The surface that the binder covered on HesB, an Fe-S cluster assembly protein from Streptosporangiaceae, centered on an exposed strand edge. Beside it lay a hydrophobic patch, framed by loops and by charged and polar side chains. No binding was measured: every structure and outcome described here was a computed prediction.

Target sequence: MLTLTDNAVAAIRDLMVGEDVPADAGLRIAPKEDQAGTLEVSLASTPFEGDQVVEKEDVRVFVAQDAVQVLDDKSLDAQPGTPGHPTFRLNRRA

Starting minibinder: MREFELSSDGIIVFAYLYKVEPDDDDNVIIFKKIRIARKNDDGSISYRTRVTFYFPTDGSVDPDELYDKLFEEMVEEAERLIKELQ

In silico complex, binder last:
Amino acid sequence: MLTLTDNAVAAIRDLMVGEDVPADAGLRIAPKEDQAGTLEVSLASTPFEGDQVVEKEDVRVFVAQDAVQVLDDKSLDAQPGTPGHPTFRLNRRA
Amino acid sequence: MREFELSSDGIIVFAYLYKVEPDDDDNVIIFKKIRIARKNDDGSISYRTRVTFYFPTDGSVDPDELYDKLFEEMVEEAERLIKELQ
């Protein structure tokens, strides 16, 4: 299962503050349509049916079914940056 | 970095696409940001921001080719947005 670092939680929280999103919103990760081997990450107001929901503190990440296995050994991290410009990273978890 | 701006009838769409190579492995990330600013009748400015990140997950994806494809898609997206808001 994908894990979230404390930095990622802070970065997602900052994105949520900067947007007008509902309380159930989260960061959604899914394969990019028309581009094999690429994941697309964006804000979603609610999970899609069948999404895996990963929750840490007050933030949620929705993982599309066909991305679950690719992310099973991954950690979502982030670096602090200018507000509204978080730099996310996917790191392999040992 | 690639960026552009479109404007029409008090609407400005700022768009930029940024490729980050943080490590020497498969952590290349492409960051897309589209910001829409609209001047309201009372002189205030409303804006929305759309942020998307793209992660190549295997070695079959050329990050430079992906970057070029994403830029073309971003131009089309910005053109659609400015038309829809007019």
């Amino acid at each position: 299962m994908l894990t979230l670092t404390d930095n990622a939680v802070a970065a997602i929280r900052d994105l949520m503050v900067g947007e007008d999103v509902p309380a159930d919103a989260g960061l959604r990760i899914a394969p990019k349509e028309d581009q094999a081997g690429t994941l697309e990450v964006s804000l979603a107001s609610t999970p899609f049916e069948g999404d895996q929901v990963v929750e840490k503190e007050d933030v949620r990440v929705f993982v599309a079914q066909d991305a679950v296995q690719v992310l099973d050994d991954k950690s979502l991290d982030a670096q602090p940056g200018t507000p509204g410009h978080p730099t996310f990273r996917l790191n392999r978890r040992a | 970095m690639r960026e552009f701006e479109l404007s029409s009838d008090g609407i400005i769409v700022f768009a930029y696409l940024y490729k980050v190579e943080p490590d020497d492995d498969d952590n290349v990330i492409i960051f897309k940001k589209i910001r829409i600013a609209r001047k309201n009748d009372d002189g205030s400015i409303s804006y929305r921001t759309r942020v998307t990140f793209y992660f190549p997950t295997d070695g079959s994806v050329d990050p430079d080719e992906l970057y070029d494809k994403l830029f073309e898609e971003m131009v089309e997206e910005a053109e659609r947005l400015i038309k829809e808001l007019q």

The binder's fourth strand paired with the target's edge, F53 and F55 forming backbone hydrogen bonds to target V41 and L39 while their rings rested against target F88. In the following loop, binder T57 bonded to target G37, and the binder's helix lay over target K32 and Q35. Each candidate carried mutations made in the reference, the best design up to that point.

Introducing N27->Q and F53->H into the binder increased its predicted affinity, and this candidate became the reference. The longer loop residue Q27 reached the backbone of target L90. H53 kept the strand pairing and added hydrogen bonds to the backbone of target P86 and F88, which a phenyl ring cannot make. Either new polar contact could have helped.

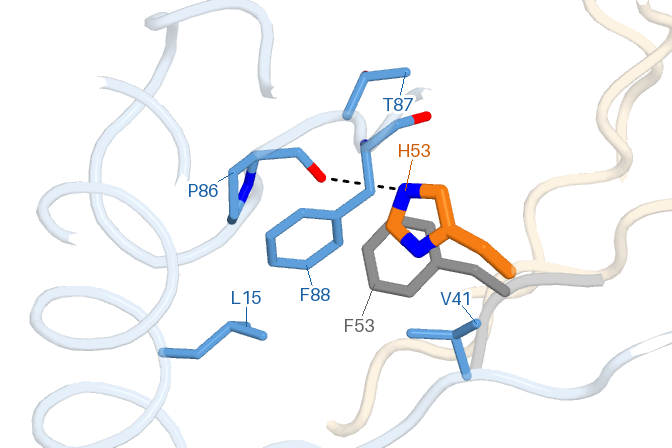
F53->H beside target V41, P86 and F88, with the old side chain gray, the new one orange and target residues blue. Dashes in these pictures mark polar contacts in a single prediction; the discussion ignores those that don't recur across predictions.

Consider Q27->N with F55->M, which tended to leave modelled binding alone. The shorter amide lost its bond to target L90, while methionine covered the same target residues as the ring had: V41, F88, R89 and L90. The Q27 bond therefore seemed dispensable.

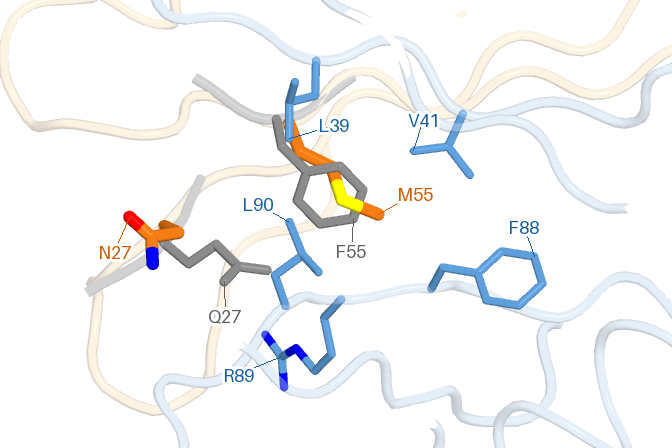
F55->M and Q27->N near target V41, F88 and L90.

Incorporating F55->M and K69->R did not alter computed affinity. Methionine again filled the hydrophobic patch. On the binder's helix, arginine kept the hydrogen bond to target Q35 but gave up the one to the D34 backbone.

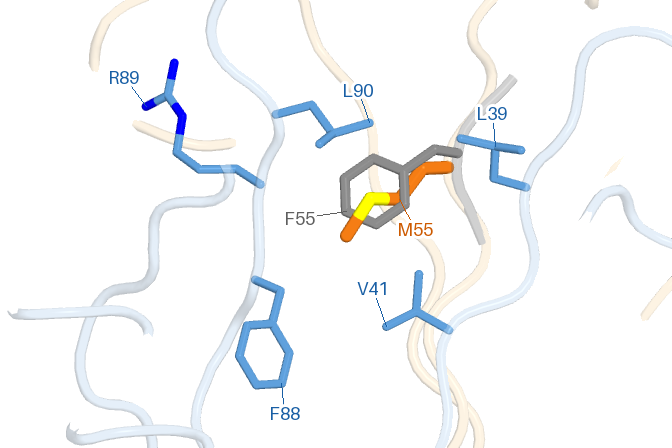
F55->M against target V41, F88 and L90.

Introducing V51->T and T57->I raised predicted affinity, and both were carried forward. On the pairing strand, T51 traded packing against target L15 for an additional hydrogen bond to target E19. I57 gave up a hydroxyl bond to target G37 but extended its nonpolar contact from L39 to G37 and V70, and neighboring binder D58 gained a backbone bond to G37. Each side chain plausibly suited its surroundings better, though their contributions could not be separated.

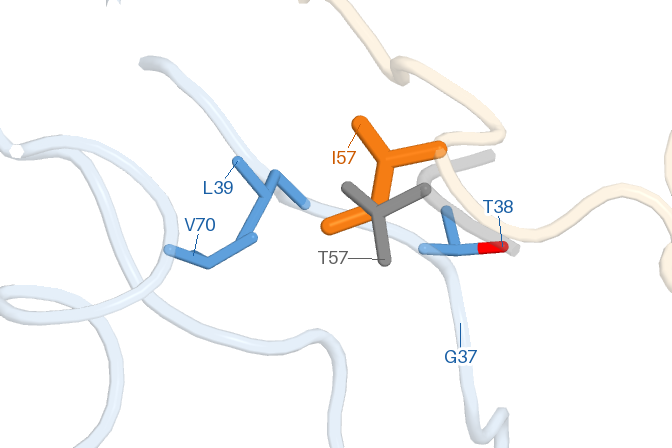
T57->I beside target G37, L39 and V70.

Consider T49->E with F55->Y, which tended to worsen modelled binding. E49, on the pairing strand, bonded to target H85, and Y55 bonded to the backbone of target F88 while leaving R89. However, binder T51 lost hold of target E19, and binder H53 of target P86. An acid near E19, or a hydroxyl crowding the hydrophobic patch, may have shifted the strand.

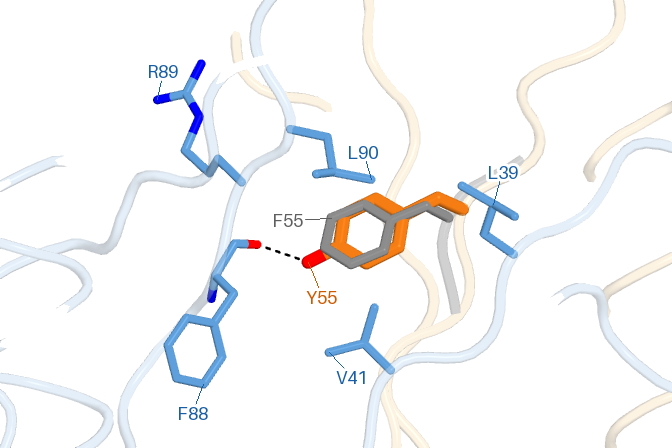
F55->Y among target V41, F88 and R89.

Incorporating I29->L and R50->E reduced computed affinity. Position 29, on the binder's third strand, only grazed the target with either side chain. R50 had lain loosely against target E19; glutamate made no lasting contact, and binder T51 again lost its bonds to E19. Repulsion between the acids was a plausible cause.

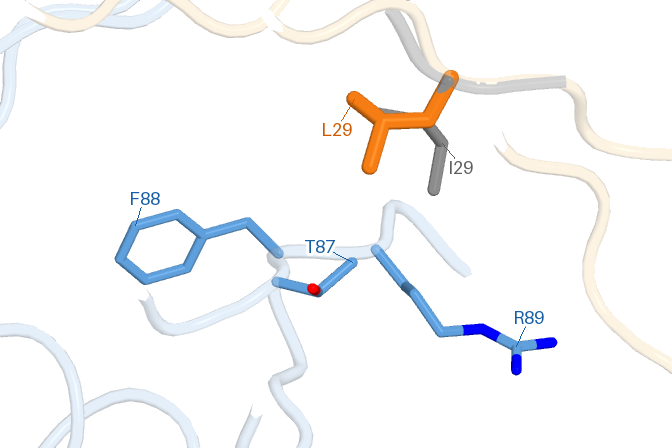
I29->L near target T87, F88 and R89.

Introducing F31->M and H53->Y increased predicted affinity, giving a new reference. Position 31, on the third strand, stayed marginal to the interface. Y53 lost histidine's bond to the target F88 backbone, but kept the one to P86 and restored packing against V41, while binder V20 met target T87. Tyrosine seemed to combine the virtues of phenylalanine and histidine, although it was never tested alone.

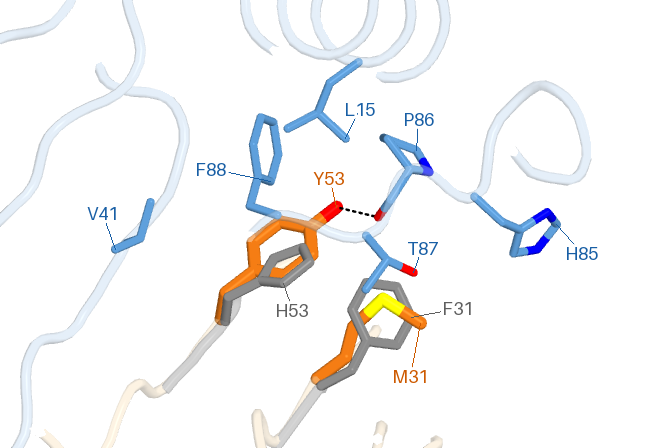
H53->Y and F31->M near target V41, H85, P86 and F88.

Consider K39->L with F55->L, which left modelled binding about the same. Binder position 39 lay outside the interface. L55 kept the strand pairing and its contact with target V41 and L90, but fell short of F88 and R89, and binder D58 let go of target G37. These losses carried no evident cost.

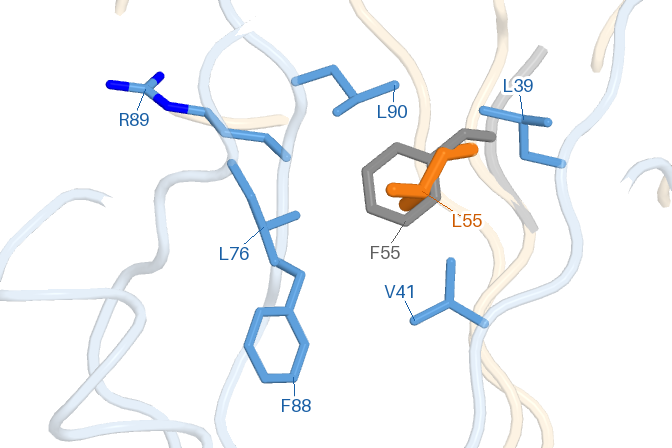
F55->L against target V41, F88 and L90.

Incorporating P22->L and R50->K made little difference to computed affinity. In a binder loop, leucine settled against target R89, which proline had only brushed. K50 kept the positive charge and bonded to the backbone of target L43, while binder V20 slipped off target T87.

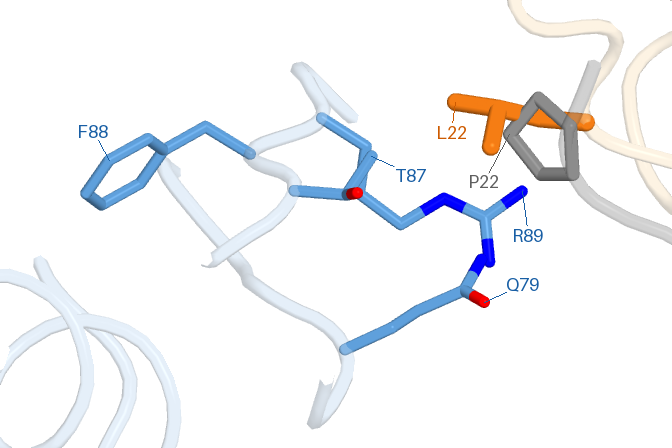
P22->L near target Q79 and R89.

Introducing I29->V and F55->L left predicted affinity essentially unchanged. Valine skimmed target F88, as isoleucine had. Here L55 retained all of phenylalanine's packing partners, though binder D58 again left target G37.

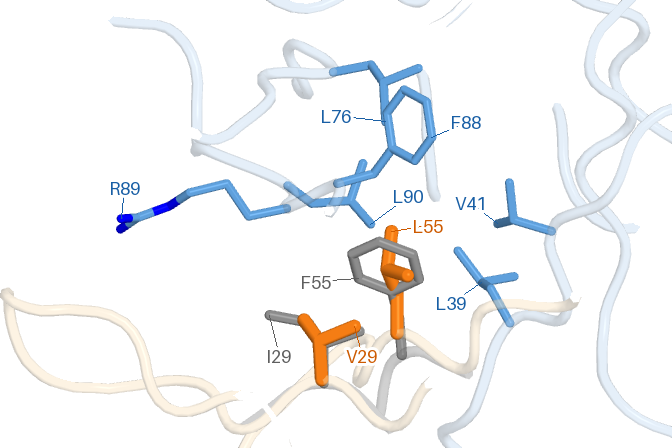
F55->L and I29->V near target V41, F88 and L90.

Consider R50->M with I57->A, which tended to weaken modelled binding. M50 stayed loosely beside target E19, now without a complementary charge. A57 kept its backbone bond and still touched target L39, but no longer packed against G37 or V70. Binder D58 and V20 also lost their contacts. Reduced hydrophobic burial was a likely cause, though the missing charge may have contributed.

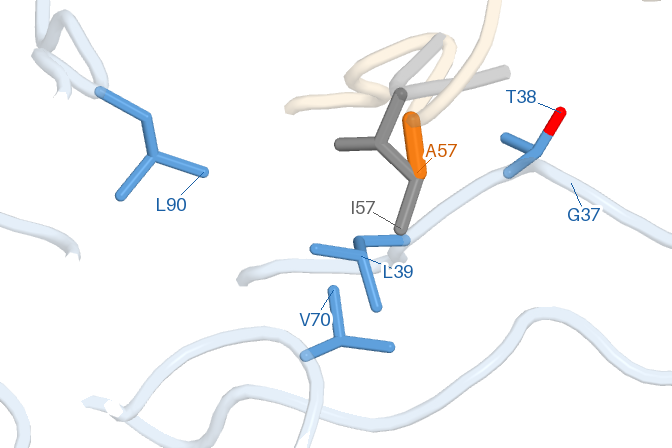
I57->A beside target G37, L39 and V70.

Incorporating F55->L and I82->L did not appreciably alter computed affinity. Binder position 82, on the helix, stayed clear of the target. L55 held target V41 and L90 without reaching F88 or R89, and binder D58 detached.

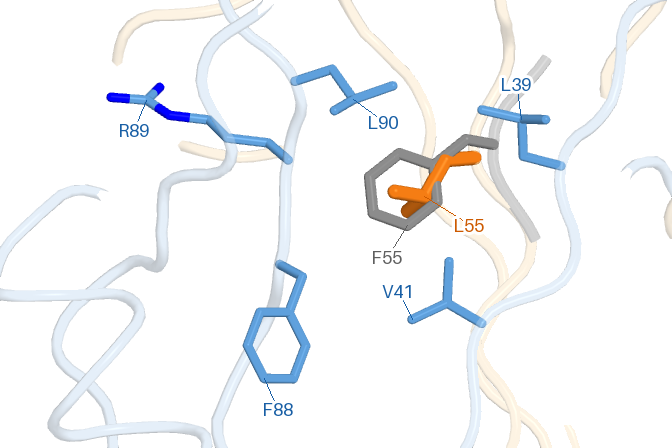
F55->L among target L39, V41 and L90.

Introducing D24->E and F55->L left predicted affinity much as it was. L55 again covered less of the patch, and the longer acid at loop position 24 lost its salt bridge to target R89. Exposed ion pairs often contribute little, since water competes for both charges.

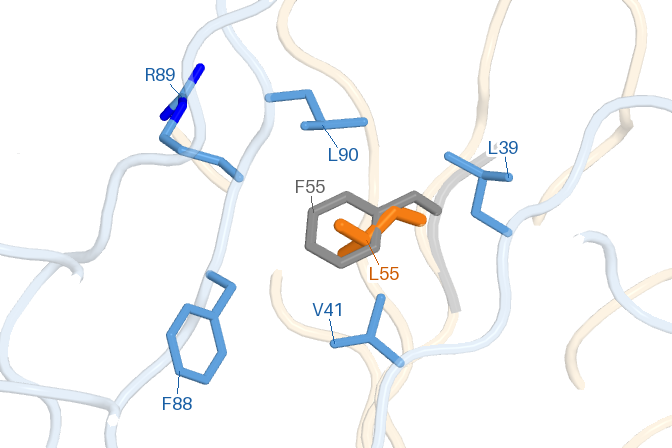
F55->L near target F88, R89 and L90.

Consider R50->K with F55->L, which had little effect on modelled binding. Lysine again found the backbone of target L43. Leucine withdrew from target F88 and R89, while binder Y53 picked up packing against target P86, perhaps in compensation.

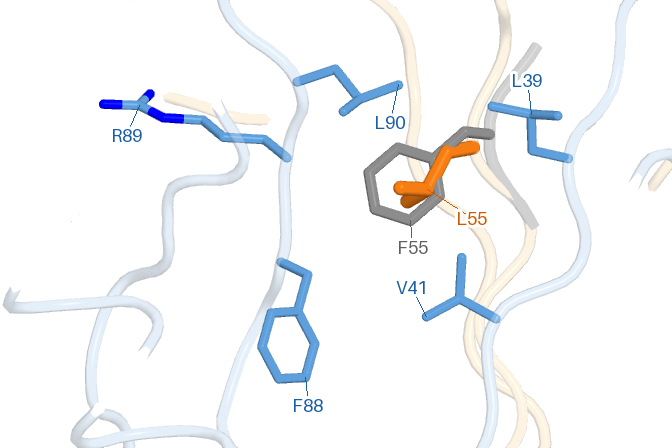
F55->L beside target V41, F88 and R89.

Incorporating F55->L and E73->Q kept computed affinity level. Leucine made the same reduced contacts. On the helix, Q73 replaced a salt bridge to target K32 with hydrogen bonds to K32 and D34, and binder K69 formed a salt bridge with D34. The polar network apparently had more than one workable arrangement.

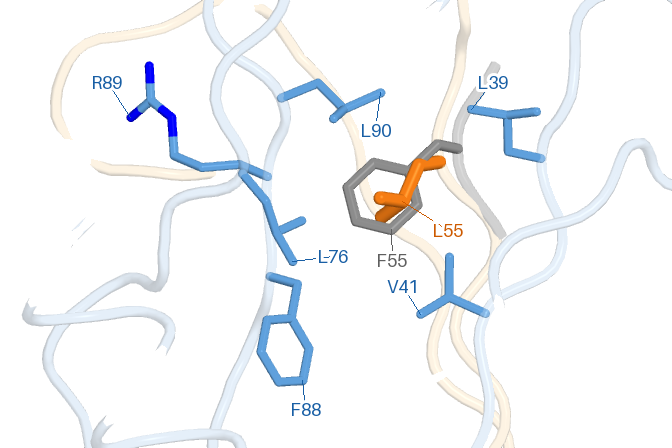
F55->L near target V41, L76 and L90.

Introducing D25->E and K69->M left predicted affinity about unchanged. E25 lost the binder loop's salt bridge from that position to target R89. M69 exchanged hydrogen bonds to target D34 and Q35 for packing against K32 and Q35, and removed a positive charge close to K32. Gains and losses may have cancelled.

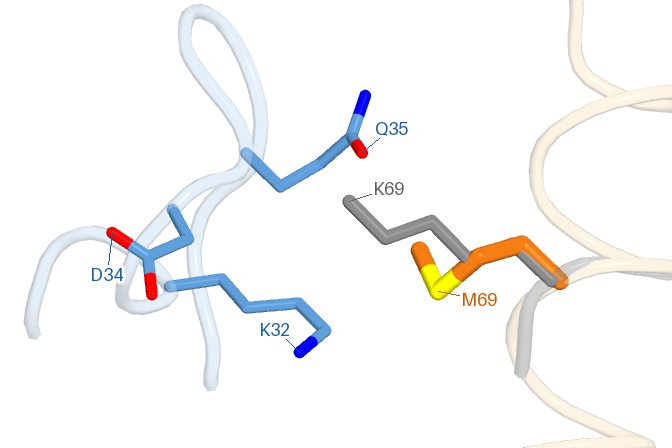
K69->M beside target K32, D34 and Q35.

Consider F55->L with F71->Y, which tended to leave modelled binding alone. Neither ring at helix position 71 made lasting contact with the target, and L55 again kept target V41 and L90 while giving up F88 and R89.

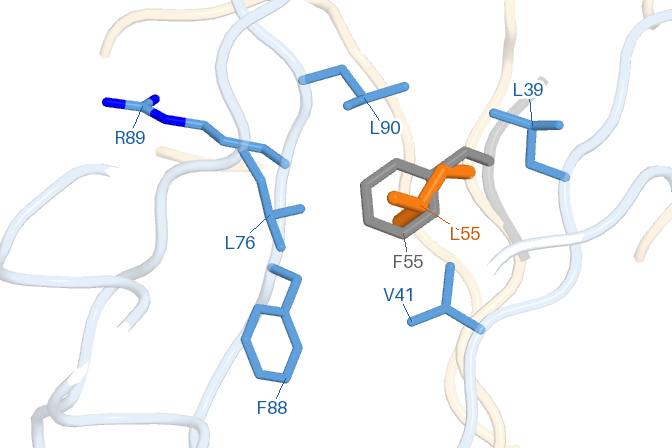
F55->L among target V41, L76, F88 and L90.

Incorporating P22->R and T51->M did not noticeably change computed affinity. R22 bonded to target N91 and lay against R89, at the price of bringing like charges together. M51 lost the hydroxyl bond to target E19 but kept the backbone one and packed against target L15 and H85, suggesting that burial could substitute for a polar contact here.

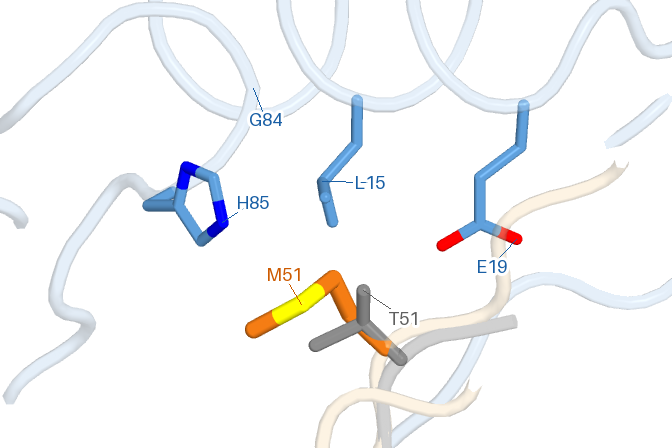
T51->M near target L15, E19 and H85.

The best design overall was the candidate that introduced F31->M and H53->Y. It differed from the start by N27->Q, F31->M, V51->T, F53->Y and T57->I, and its predicted binding was far better, with a confidently modelled interface.

Final minibinder: MREFELSSDGIIVFAYLYKVEPDDDDQVIIMKKIRIARKNDDGSISYRTRTTYYFPIDGSVDPDELYDKLFEEMVEEAERLIKELQ

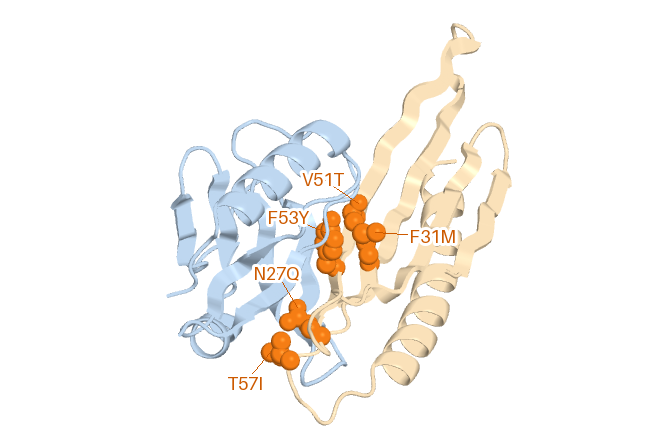
The final complex, with the target pale blue, the binder pale orange and the side chains changed from the start as orange spheres.

The predictions favored a binder that paired its backbone with target G37, L39 and V41 and matched side chains to the surface along that edge. Binder position 53 did best with tyrosine, which could pack against target V41 and F88 while bonding to P86. Position 55 suited a nonpolar side chain, with phenylalanine, methionine and leucine about equivalent. Position 57 favored a bulky aliphatic residue reaching target L39 and V70, and position 51 accepted threonine or methionine, with its backbone bonded to target E19. The loop facing target R89 and the helix over target K32 tolerated varied contacts.

Because mutations came in pairs, the cautions were inferences. The predictions argued against acids at binder positions 49 and 50 near target E19, a hydroxyl on the ring at 55, and a small residue at 57 together with loss of the positive charge at 50.